Minibinder mutations against a putative quinol monooxygenase from Azovibrio restrictus

Target sequence: MMLLWVELQARPGAGDQLADLLAGLAQQAGSEPGVLFYAVHRQQADQNALVLYELYRDRAAWETHMALPAVQAVLQQFDALLMQPPRLVFCDPLAWSGPGPLPFSR

Starting binder sequence: DMSHAELVREVRRLMREFERLMREGGSPEERRRFERELRRAIREIERRLSQGEGLSNAEFMEYIQLVVELRRMEEELRRRLQ

This is the structural model for those sequences.
Amino acid sequence: MMLLWVELQARPGAGDQLADLLAGLAQQAGSEPGVLFYAVHRQQADQNALVLYELYRDRAAWETHMALPAVQAVLQQFDALLMQPPRLVFCDPLAWSGPGPLPFSR
Amino acid sequence: DMSHAELVREVRRLMREFERLMREGGSPEERRRFERELRRAIREIERRLSQGEGLSNAEFMEYIQLVVELRRMEEELRRRLQ
Repeated sequence: MMLLWVELQARPGAGDQLADLLAGLAQQAGSEPGVLFYAVHRQQADQNALVLYELYRDRAAWETHMALPAVQAVLQQFDALLMQPPRLVFCDPLAWSGPGPLPFSR
Repeated sequence: DMSHAELVREVRRLMREFERLMREGGSPEERRRFERELRRAIREIERRLSQGEGLSNAEFMEYIQLVVELRRMEEELRRRLQ
């Protein structure tokens, strides 16, 4: 399993447009078998600051996601919508709690 | 620390070496050295992506494309080594 933590800062006035665009990515991810969980968050302290939590089966699942035309089309809009490129943090999941385990155990 | 241009040149060198290894083969030592260099390049790109600062949109998009390609090369090497 691979976690991708993504931080995005919208330009002033673009926070809702960015949120809608990323909600479309989350909907797309729901049809991808390699995407285990995909969530879009808005920071409470800054309406233009968004965070993505993306859990993939493996790195190949993330590569497949990134290659999709719908995903590439969203990336092409980032120059117009973001103050700077997204911050991408690649993580290995170590521990979690909640209703049952994640879809795959190590 | 490598500049952006230096890292891109290193990655393109690795892509050419990969093509040569796939076409001509290589010794176990050559393959292991290439794999280490490949992983090092991947980690450096991912490190720069995780910092977020100092990248232009063009550099960000290029790094995404490069890391995807390097990961595909890494998978192909593993498949061949079984």

All structures and mutation effects described here come from computation, and none has been measured in an experiment.

Mutant 1. Serine 50 to glutamate: predicted binding to the target goes down. Ser50, in the binder's second helix, lies against target Val89, and its backbone hydrogen-bonds to target Arg87 and Leu88. The mutant cannot be placed reliably on the target. A long, charged side chain may fit poorly where the two backbones come so close.

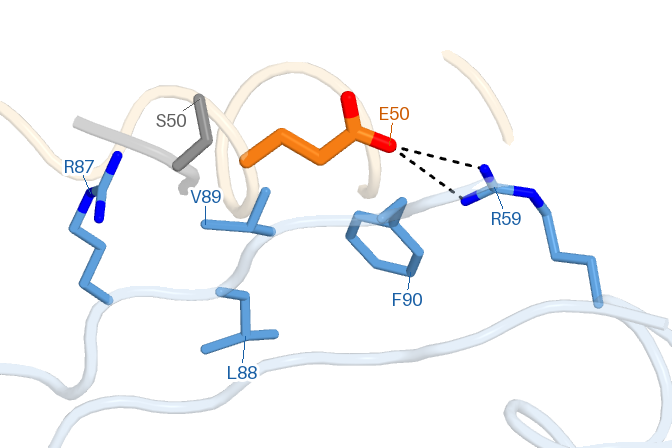
Serine 50 to glutamate near target Arg87, Leu88 and Val89, with the old side chain in gray, the new one in orange and target residues in blue. Throughout, dashed lines are the polar contacts of just the one model drawn; the discussion ignores those that don't recur across predictions.

Mutant 2. With serine 50 changed to arginine, binding is expected to decrease sharply relative to the parent sequence. Again no dependable complex emerges. Since both charges fare badly beside the target's Arg87 to Phe90 strand, size is a likelier shared problem than the sign of the charge. Ser50 stays.

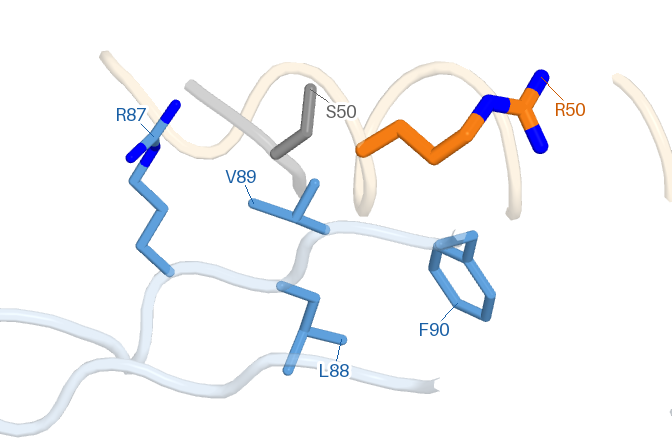
Serine 50 to arginine, with target Arg87, Leu88, Val89 and Phe90.

Mutant 3. Once phenylalanine 60 to valine is introduced, the modelled interaction weakens greatly. Phe60, in the binder's third helix, rests on a nonpolar patch made of target Pro85, Pro86 and Leu88. The valine mutant has no trustworthy binding position, probably because its short, branched side chain cannot cover the patch as the ring does.

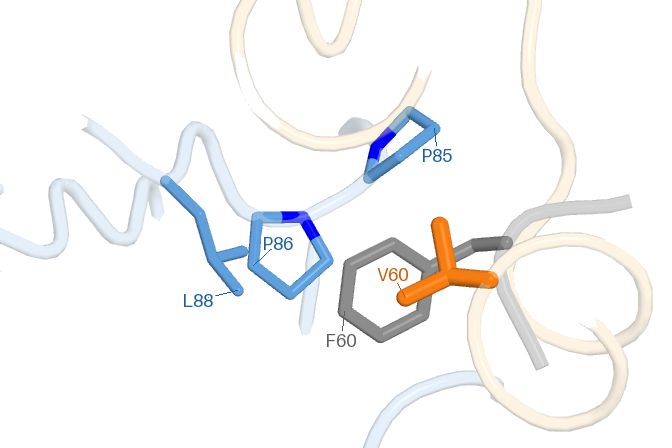
Phenylalanine 60 to valine, with target Pro85, Pro86 and Leu88.

Mutant 4. Under asparagine 57 to leucine, phenylalanine 60 to tyrosine, isoleucine 64 to methionine and valine 67 to isoleucine, predicted affinity moves far downward. All four lie in the third helix. In the parent sequence, Asn57 meets target Asp79, Phe60 covers the proline patch, Ile64 grazes target Trp62, Met66 and Leu88, and Val67 leans on Trp62. The mutant's placement is uncertain, and no single mutation can be blamed.

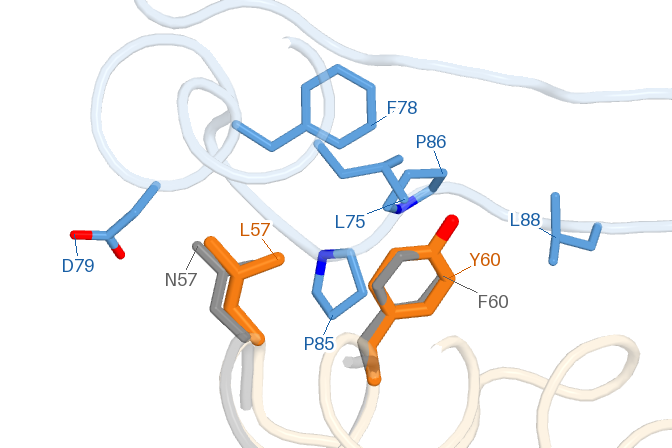
Phenylalanine 60 to tyrosine and asparagine 57 to leucine, with target Phe78, Asp79, Pro85, Pro86 and Leu88.

Mutant 5. Asparagine 57 to histidine: predicted binding to the target goes up. Both side chains sit against target Asp79, so the contacts alone do not explain the gain. The imidazole ring may offer a broader surface while remaining polar enough for an acidic neighbor. His57 enters the parent sequence.

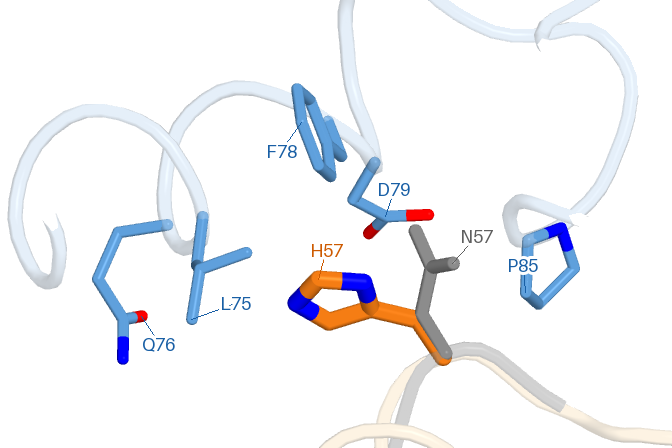
Asparagine 57 to histidine, with target Leu75, Gln76, Phe78 and Asp79.

Mutant 6. With phenylalanine 60 changed to valine, now alongside His57, binding is expected to decrease steeply relative to the parent sequence. The ring's contacts with target Pro85, Pro86 and Leu88 again give way to an unreliable model. The histidine evidently cannot make up for the smaller side chain.

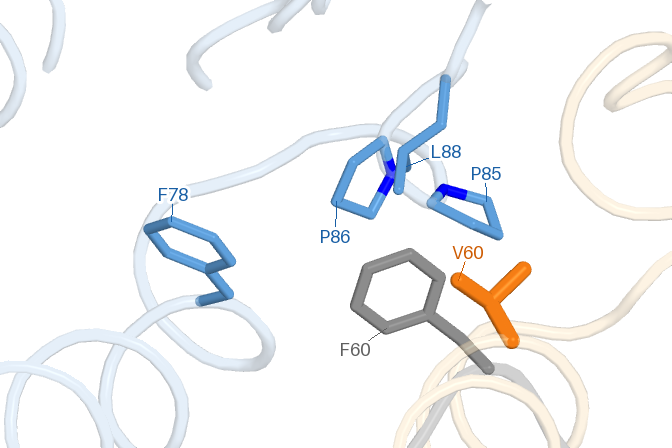
Phenylalanine 60 to valine, with target Phe78, Pro85, Pro86 and Leu88.

Mutant 7. Once leucine 49 to glycine, methionine 61 to tyrosine, arginine 71 to lysine and glutamate 75 to methionine are introduced, the computed interaction weakens greatly. In the parent sequence, the Leu49 backbone bonds to that of target Leu88, and Met61 touches target Leu75. Arg71 and Glu75 each face a like charge, target Arg59 and Glu63 respectively. No convincing complex forms. Glycine could loosen the second helix and tyrosine could crowd its site, but the effects cannot be separated.

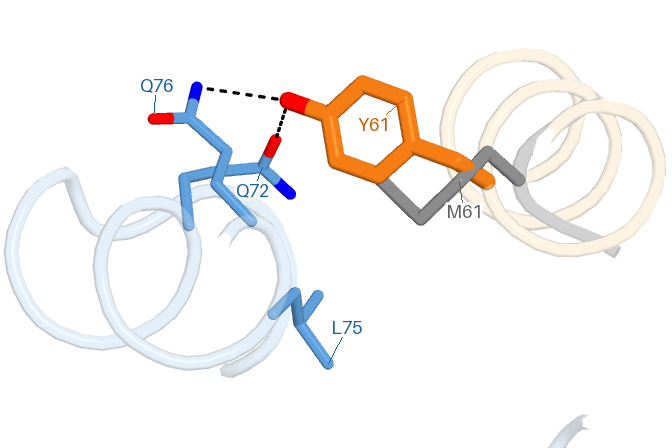
Methionine 61 to tyrosine, with target Gln72, Leu75 and Gln76.

Mutant 8. Under arginine 72 to lysine, predicted affinity hardly moves. Arg72, in the third helix, only brushes target Glu63, whereas lysine settles against it. The positive charge is conserved and the closer contact brings no clear benefit, so Arg72 stays.

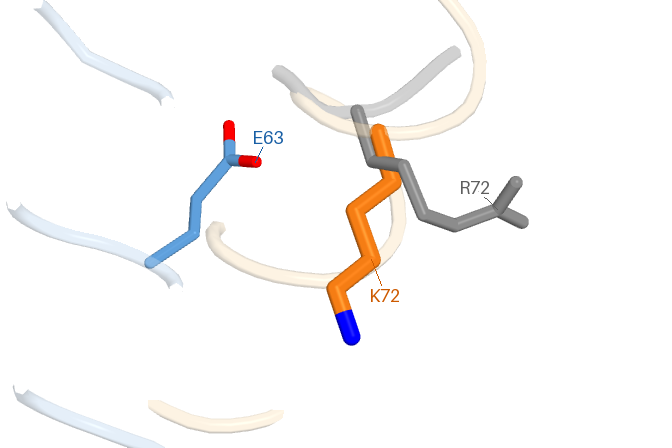
Arginine 72 to lysine, with target Glu63.

Mutant 9. Glycine 52 to asparagine, leucine 55 to tyrosine, histidine 57 to lysine and arginine 72 to tyrosine: predicted binding goes far down. Gly52 and Leu55, in the loop between the second and third helices, lightly touch the target around Pro85. His57 contacts target Asp79, and Arg72 skims target Glu63. Lysine might seem a natural partner for Asp79, but the mutant cannot be positioned with confidence and the cause is unresolved.

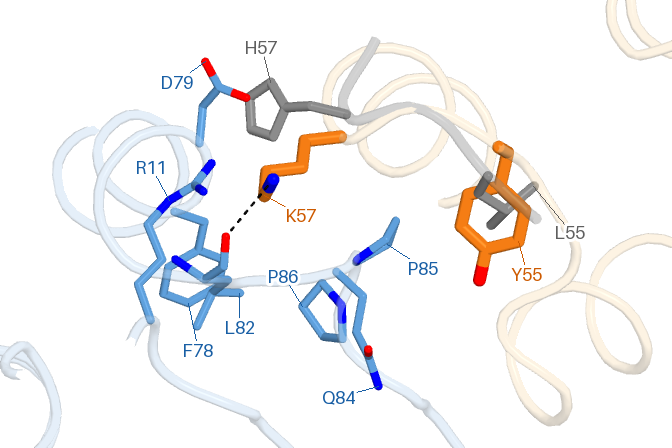
Histidine 57 to lysine and leucine 55 to tyrosine, with target Phe78, Asp79, Gln84 and Pro85.

Mutant 10. With glutamate 46 to aspartate, glutamine 51 to glutamate, leucine 55 to phenylalanine and serine 56 to glutamate, binding is expected to stay about level with the parent sequence. Asp46, in the second helix, keeps the contact with target Phe90 and forms a salt bridge to target Arg59, as Glu46 does in the starting design. Phe55 sits more fully on target Pro85, while loop positions 51 and 56 remain marginal. Binder Ile64 and Arg71 also gain contacts, with target Trp62 and Glu63 respectively. The added contacts yield no net gain, and the set is dropped.

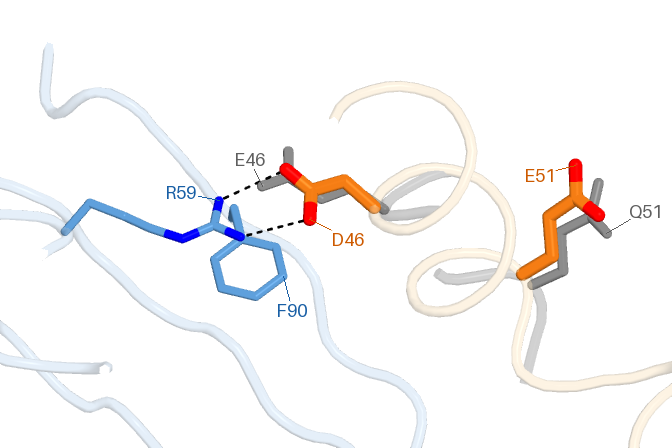
Glutamate 46 to aspartate and glutamine 51 to glutamate, with target Arg59 and Phe90.

Mutant 11. Once arginine 71 to serine is introduced, the modelled interaction strengthens. Arg71 holds a positive charge close to target Arg59. Serine instead hydrogen-bonds to that arginine and fits against both it and target Glu63, while binder Leu49 regains a contact with target Phe90. Trading repulsion for a hydrogen bond is the likely reason for the gain. Ser71 joins the parent sequence.

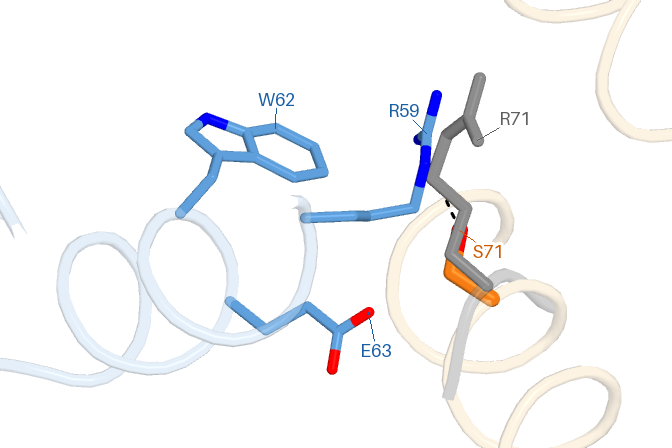
Arginine 71 to serine, with target Arg59, Trp62 and Glu63.

Mutant 12. Under phenylalanine 60 to tryptophan, predicted affinity is essentially unchanged. The indole keeps target Pro85, Pro86 and Leu88, reaches target Leu75 and Phe78, and donates a hydrogen bond to the Pro86 backbone. Binder His57 also meets Phe78. The site accommodates the larger ring, though the contacts do not explain why it brings no advantage. The parent sequence keeps Phe60.

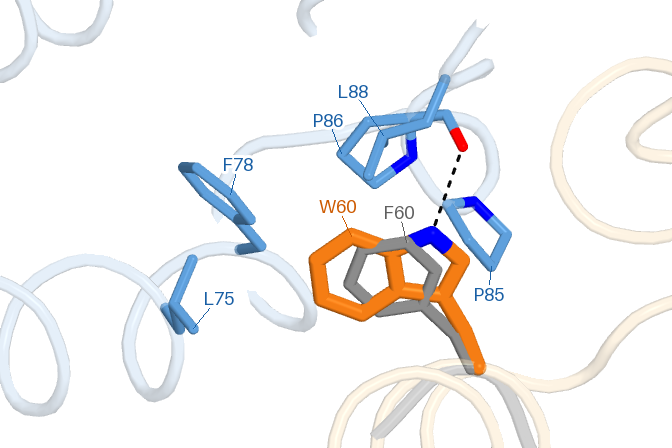
Phenylalanine 60 to tryptophan, with target Leu75, Phe78, Pro85, Pro86 and Leu88.

Mutant 13. Arginine 72 to lysine, now alongside Ser71: predicted binding shows no clear change. In this parent sequence Arg72 forms a salt bridge with target Glu63, which lysine only just reaches. Losing the bridge costs little, suggesting that it is not a major anchor. Arg72 is retained.

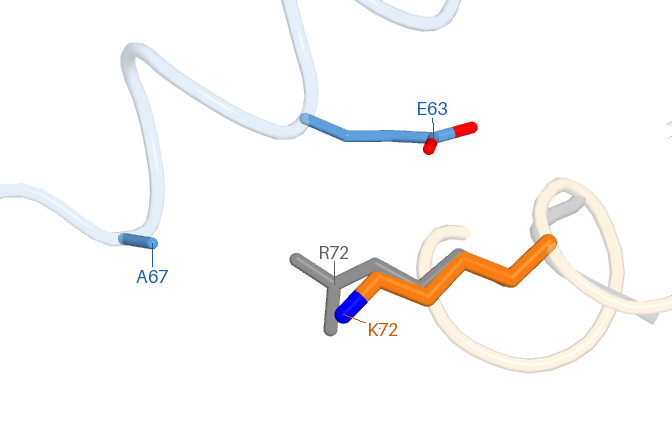
Arginine 72 to lysine, with target Glu63 and Ala67.

Mutant 14. With glutamate 75 changed to arginine, binding is expected to remain about level with the parent sequence. Glu75, late in the third helix, sits near the like-charged target Glu63. Arginine forms a salt bridge with it and lies against target Ala60. The charges match better, but an exposed ion pair competes with water and may be worth little. The mutation is not adopted here.

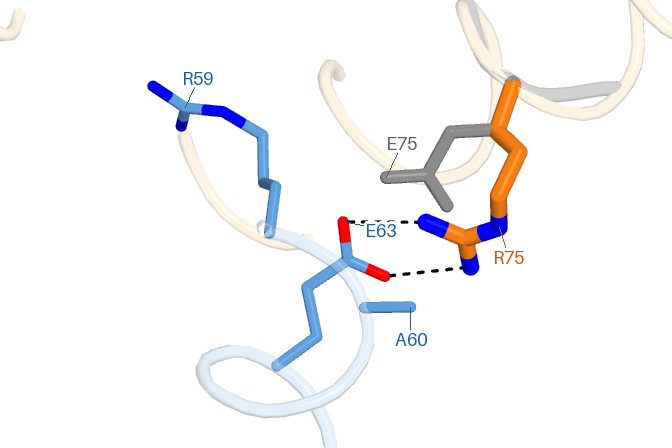
Glutamate 75 to arginine, with target Arg59, Ala60 and Glu63.

Mutant 15. Once leucine 55 to glutamine, phenylalanine 60 to methionine, valine 68 to arginine and serine 71 to lysine are introduced, the computed interaction weakens greatly. No reliable complex is obtained. The set alters a light loop contact, removes the ring from the proline patch, puts a long, charged side chain where Val68 meets target Trp62 and Glu63, and returns a positive charge to the neighborhood of target Arg59. Any of these could contribute.

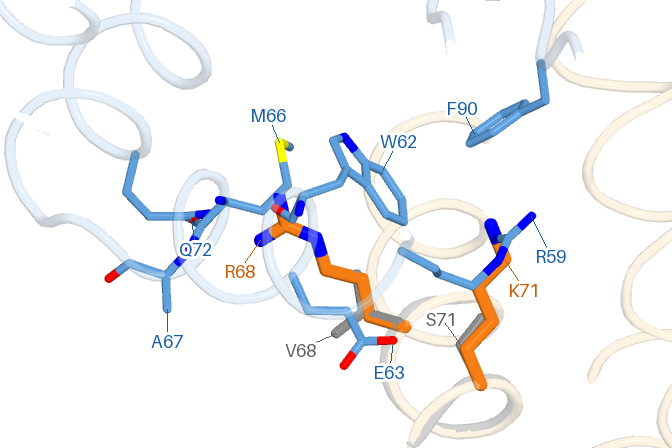
Valine 68 to arginine and serine 71 to lysine, laid onto the parent's pose, with target Arg59, Trp62 and Glu63.

Mutant 16. Under glutamate 46 to tyrosine, serine 56 to aspartate, phenylalanine 60 to valine and glutamate 75 to leucine, predicted affinity falls a long way. Tyr46 gives up the salt bridge to target Arg59, instead lying against Arg59, Trp62 and Phe90 and hydrogen-bonding to Glu63. Asp56 remains marginal, Leu75 of the binder finds no lasting partner, and Val60 only grazes the proline patch. The binder shifts: His57 and Met61 reach target Phe78, but Leu49 and Ser50 lose their backbone bonds to the target strand. Val60 is a likely contributor, given its effect alone.

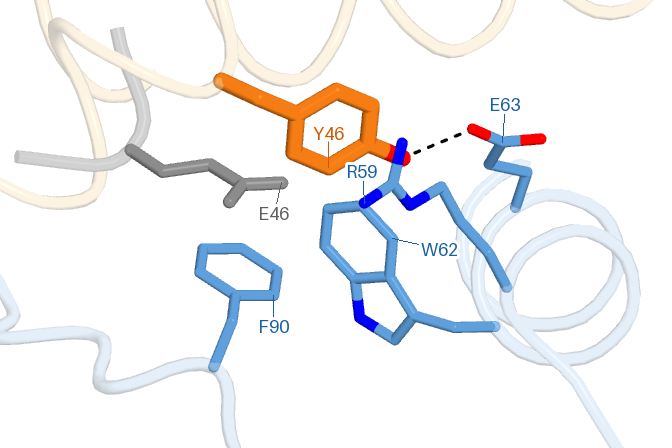
Glutamate 46 to tyrosine, with target Arg59, Trp62, Glu63 and Phe90.

Mutant 17. Leucine 49 to glycine, serine 50 to alanine, histidine 57 to tryptophan and arginine 72 to leucine: predicted binding drops steeply. Trp57 spreads over the target from Phe78 to Pro86 and hydrogen-bonds to Asp79. Leu72 touches target Glu63 without the salt bridge. Ala50 keeps its backbone bond to target Arg87, but positions 49 and 50 both lose theirs to Leu88, and their contacts with Phe90 and Val89 go too. Losing this strand pairing may outweigh the new surface, though no mutation is isolated.

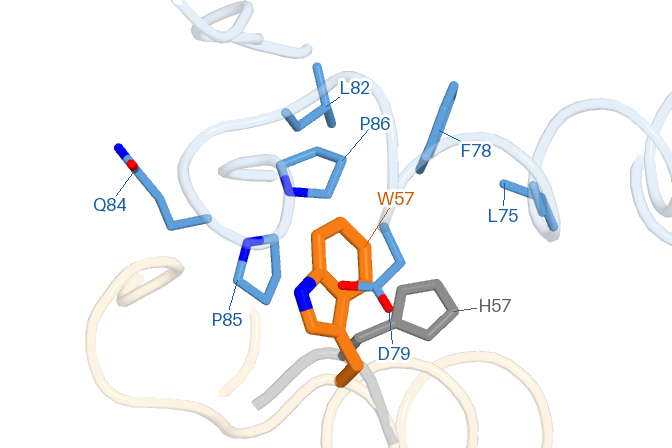
Histidine 57 to tryptophan, with target Phe78, Asp79, Leu82, Gln84, Pro85 and Pro86.

Mutant 18. With glycine 52 to proline, phenylalanine 60 to tryptophan, glutamate 74 to serine and glutamate 75 to arginine, binding is expected to increase relative to the parent sequence. Where Gly52 makes only glancing contact, proline nestles against target Pro85, Pro86 and Arg87, and may stiffen the loop. Trp60 again reaches target Leu75 and Phe78 and bonds to the Pro86 backbone, and Arg75 pairs with target Glu63. Neither residue at 74 holds a steady contact. Leu49 and Ser50 lose contact with target Phe90 and Val89 but keep their backbone bonds. Trp60 and Arg75 are each neutral alone, so the gain may come from Pro52, Ser74 or the combination. All four enter the parent sequence.

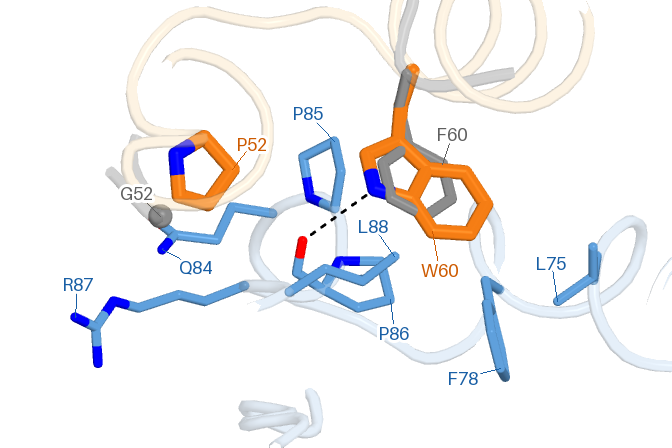
Phenylalanine 60 to tryptophan and glycine 52 to proline, with target Leu75, Phe78, Pro85, Pro86 and Arg87.

Mutant 19. Once tryptophan 60 to leucine is introduced, the modelled interaction weakens. Leucine still touches target Pro85 and Pro86 but loses Leu75, Phe78, Leu88 and the hydrogen bond. Binder Ile64 takes up contact with Leu88, apparently without compensating. As with valine, a smaller aliphatic side chain seems to cover too little of the patch, and Trp60 stays.

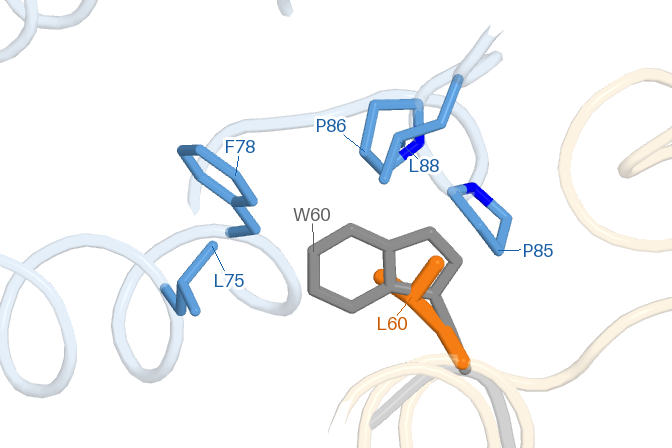
Tryptophan 60 to leucine, with target Leu75, Phe78, Pro85, Pro86 and Leu88.

The best design overall is mutant 18, which carries Pro52, His57, Trp60, Ser71, Ser74 and Arg75. It is predicted to bind far better than the starting design, and its interface is modelled with confidence.

Final binder sequence: DMSHAELVREVRRLMREFERLMREGGSPEERRRFERELRRAIREIERRLSQPEGLSHAEWMEYIQLVVELSRMSRELRRRLQ

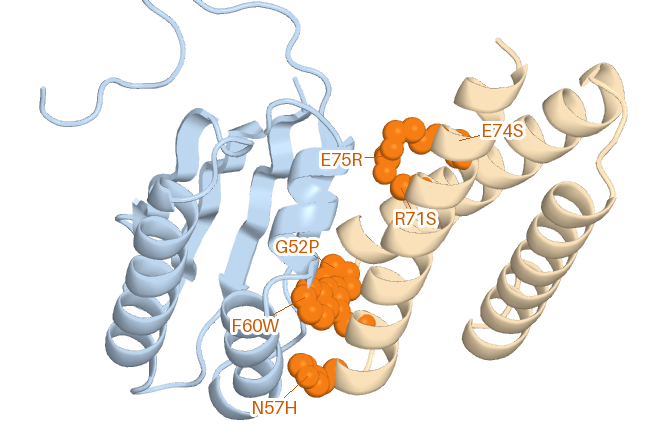
The final complex, with the target in pale blue, the binder in pale orange and side chains that differ from the start as orange spheres.

The predictions favor a binder with a large aromatic side chain at position 60, phenylalanine or tryptophan, over target Pro85, Pro86 and Leu88. They also favor intact backbone hydrogen bonds from Leu49 and Ser50 to the target strand at Arg87 and Leu88. Histidine is preferred to asparagine at 57, beside target Asp79, and serine to arginine at 71, beside target Arg59. Proline suits loop position 52, although its benefit is seen only in combination.

Around these, the best model keeps Met61 on target Leu75, Val67 and Val68 on target Trp62, and Glu46 paired with target Arg59. Positive side chains at 72 and 75 complement target Glu63, but those salt bridges appear to add little individually. The predictions argue against long, charged residues at 50, smaller aliphatic residues at 60 and a positive charge at 71, and against gaining side-chain contacts at the expense of the backbone pairing.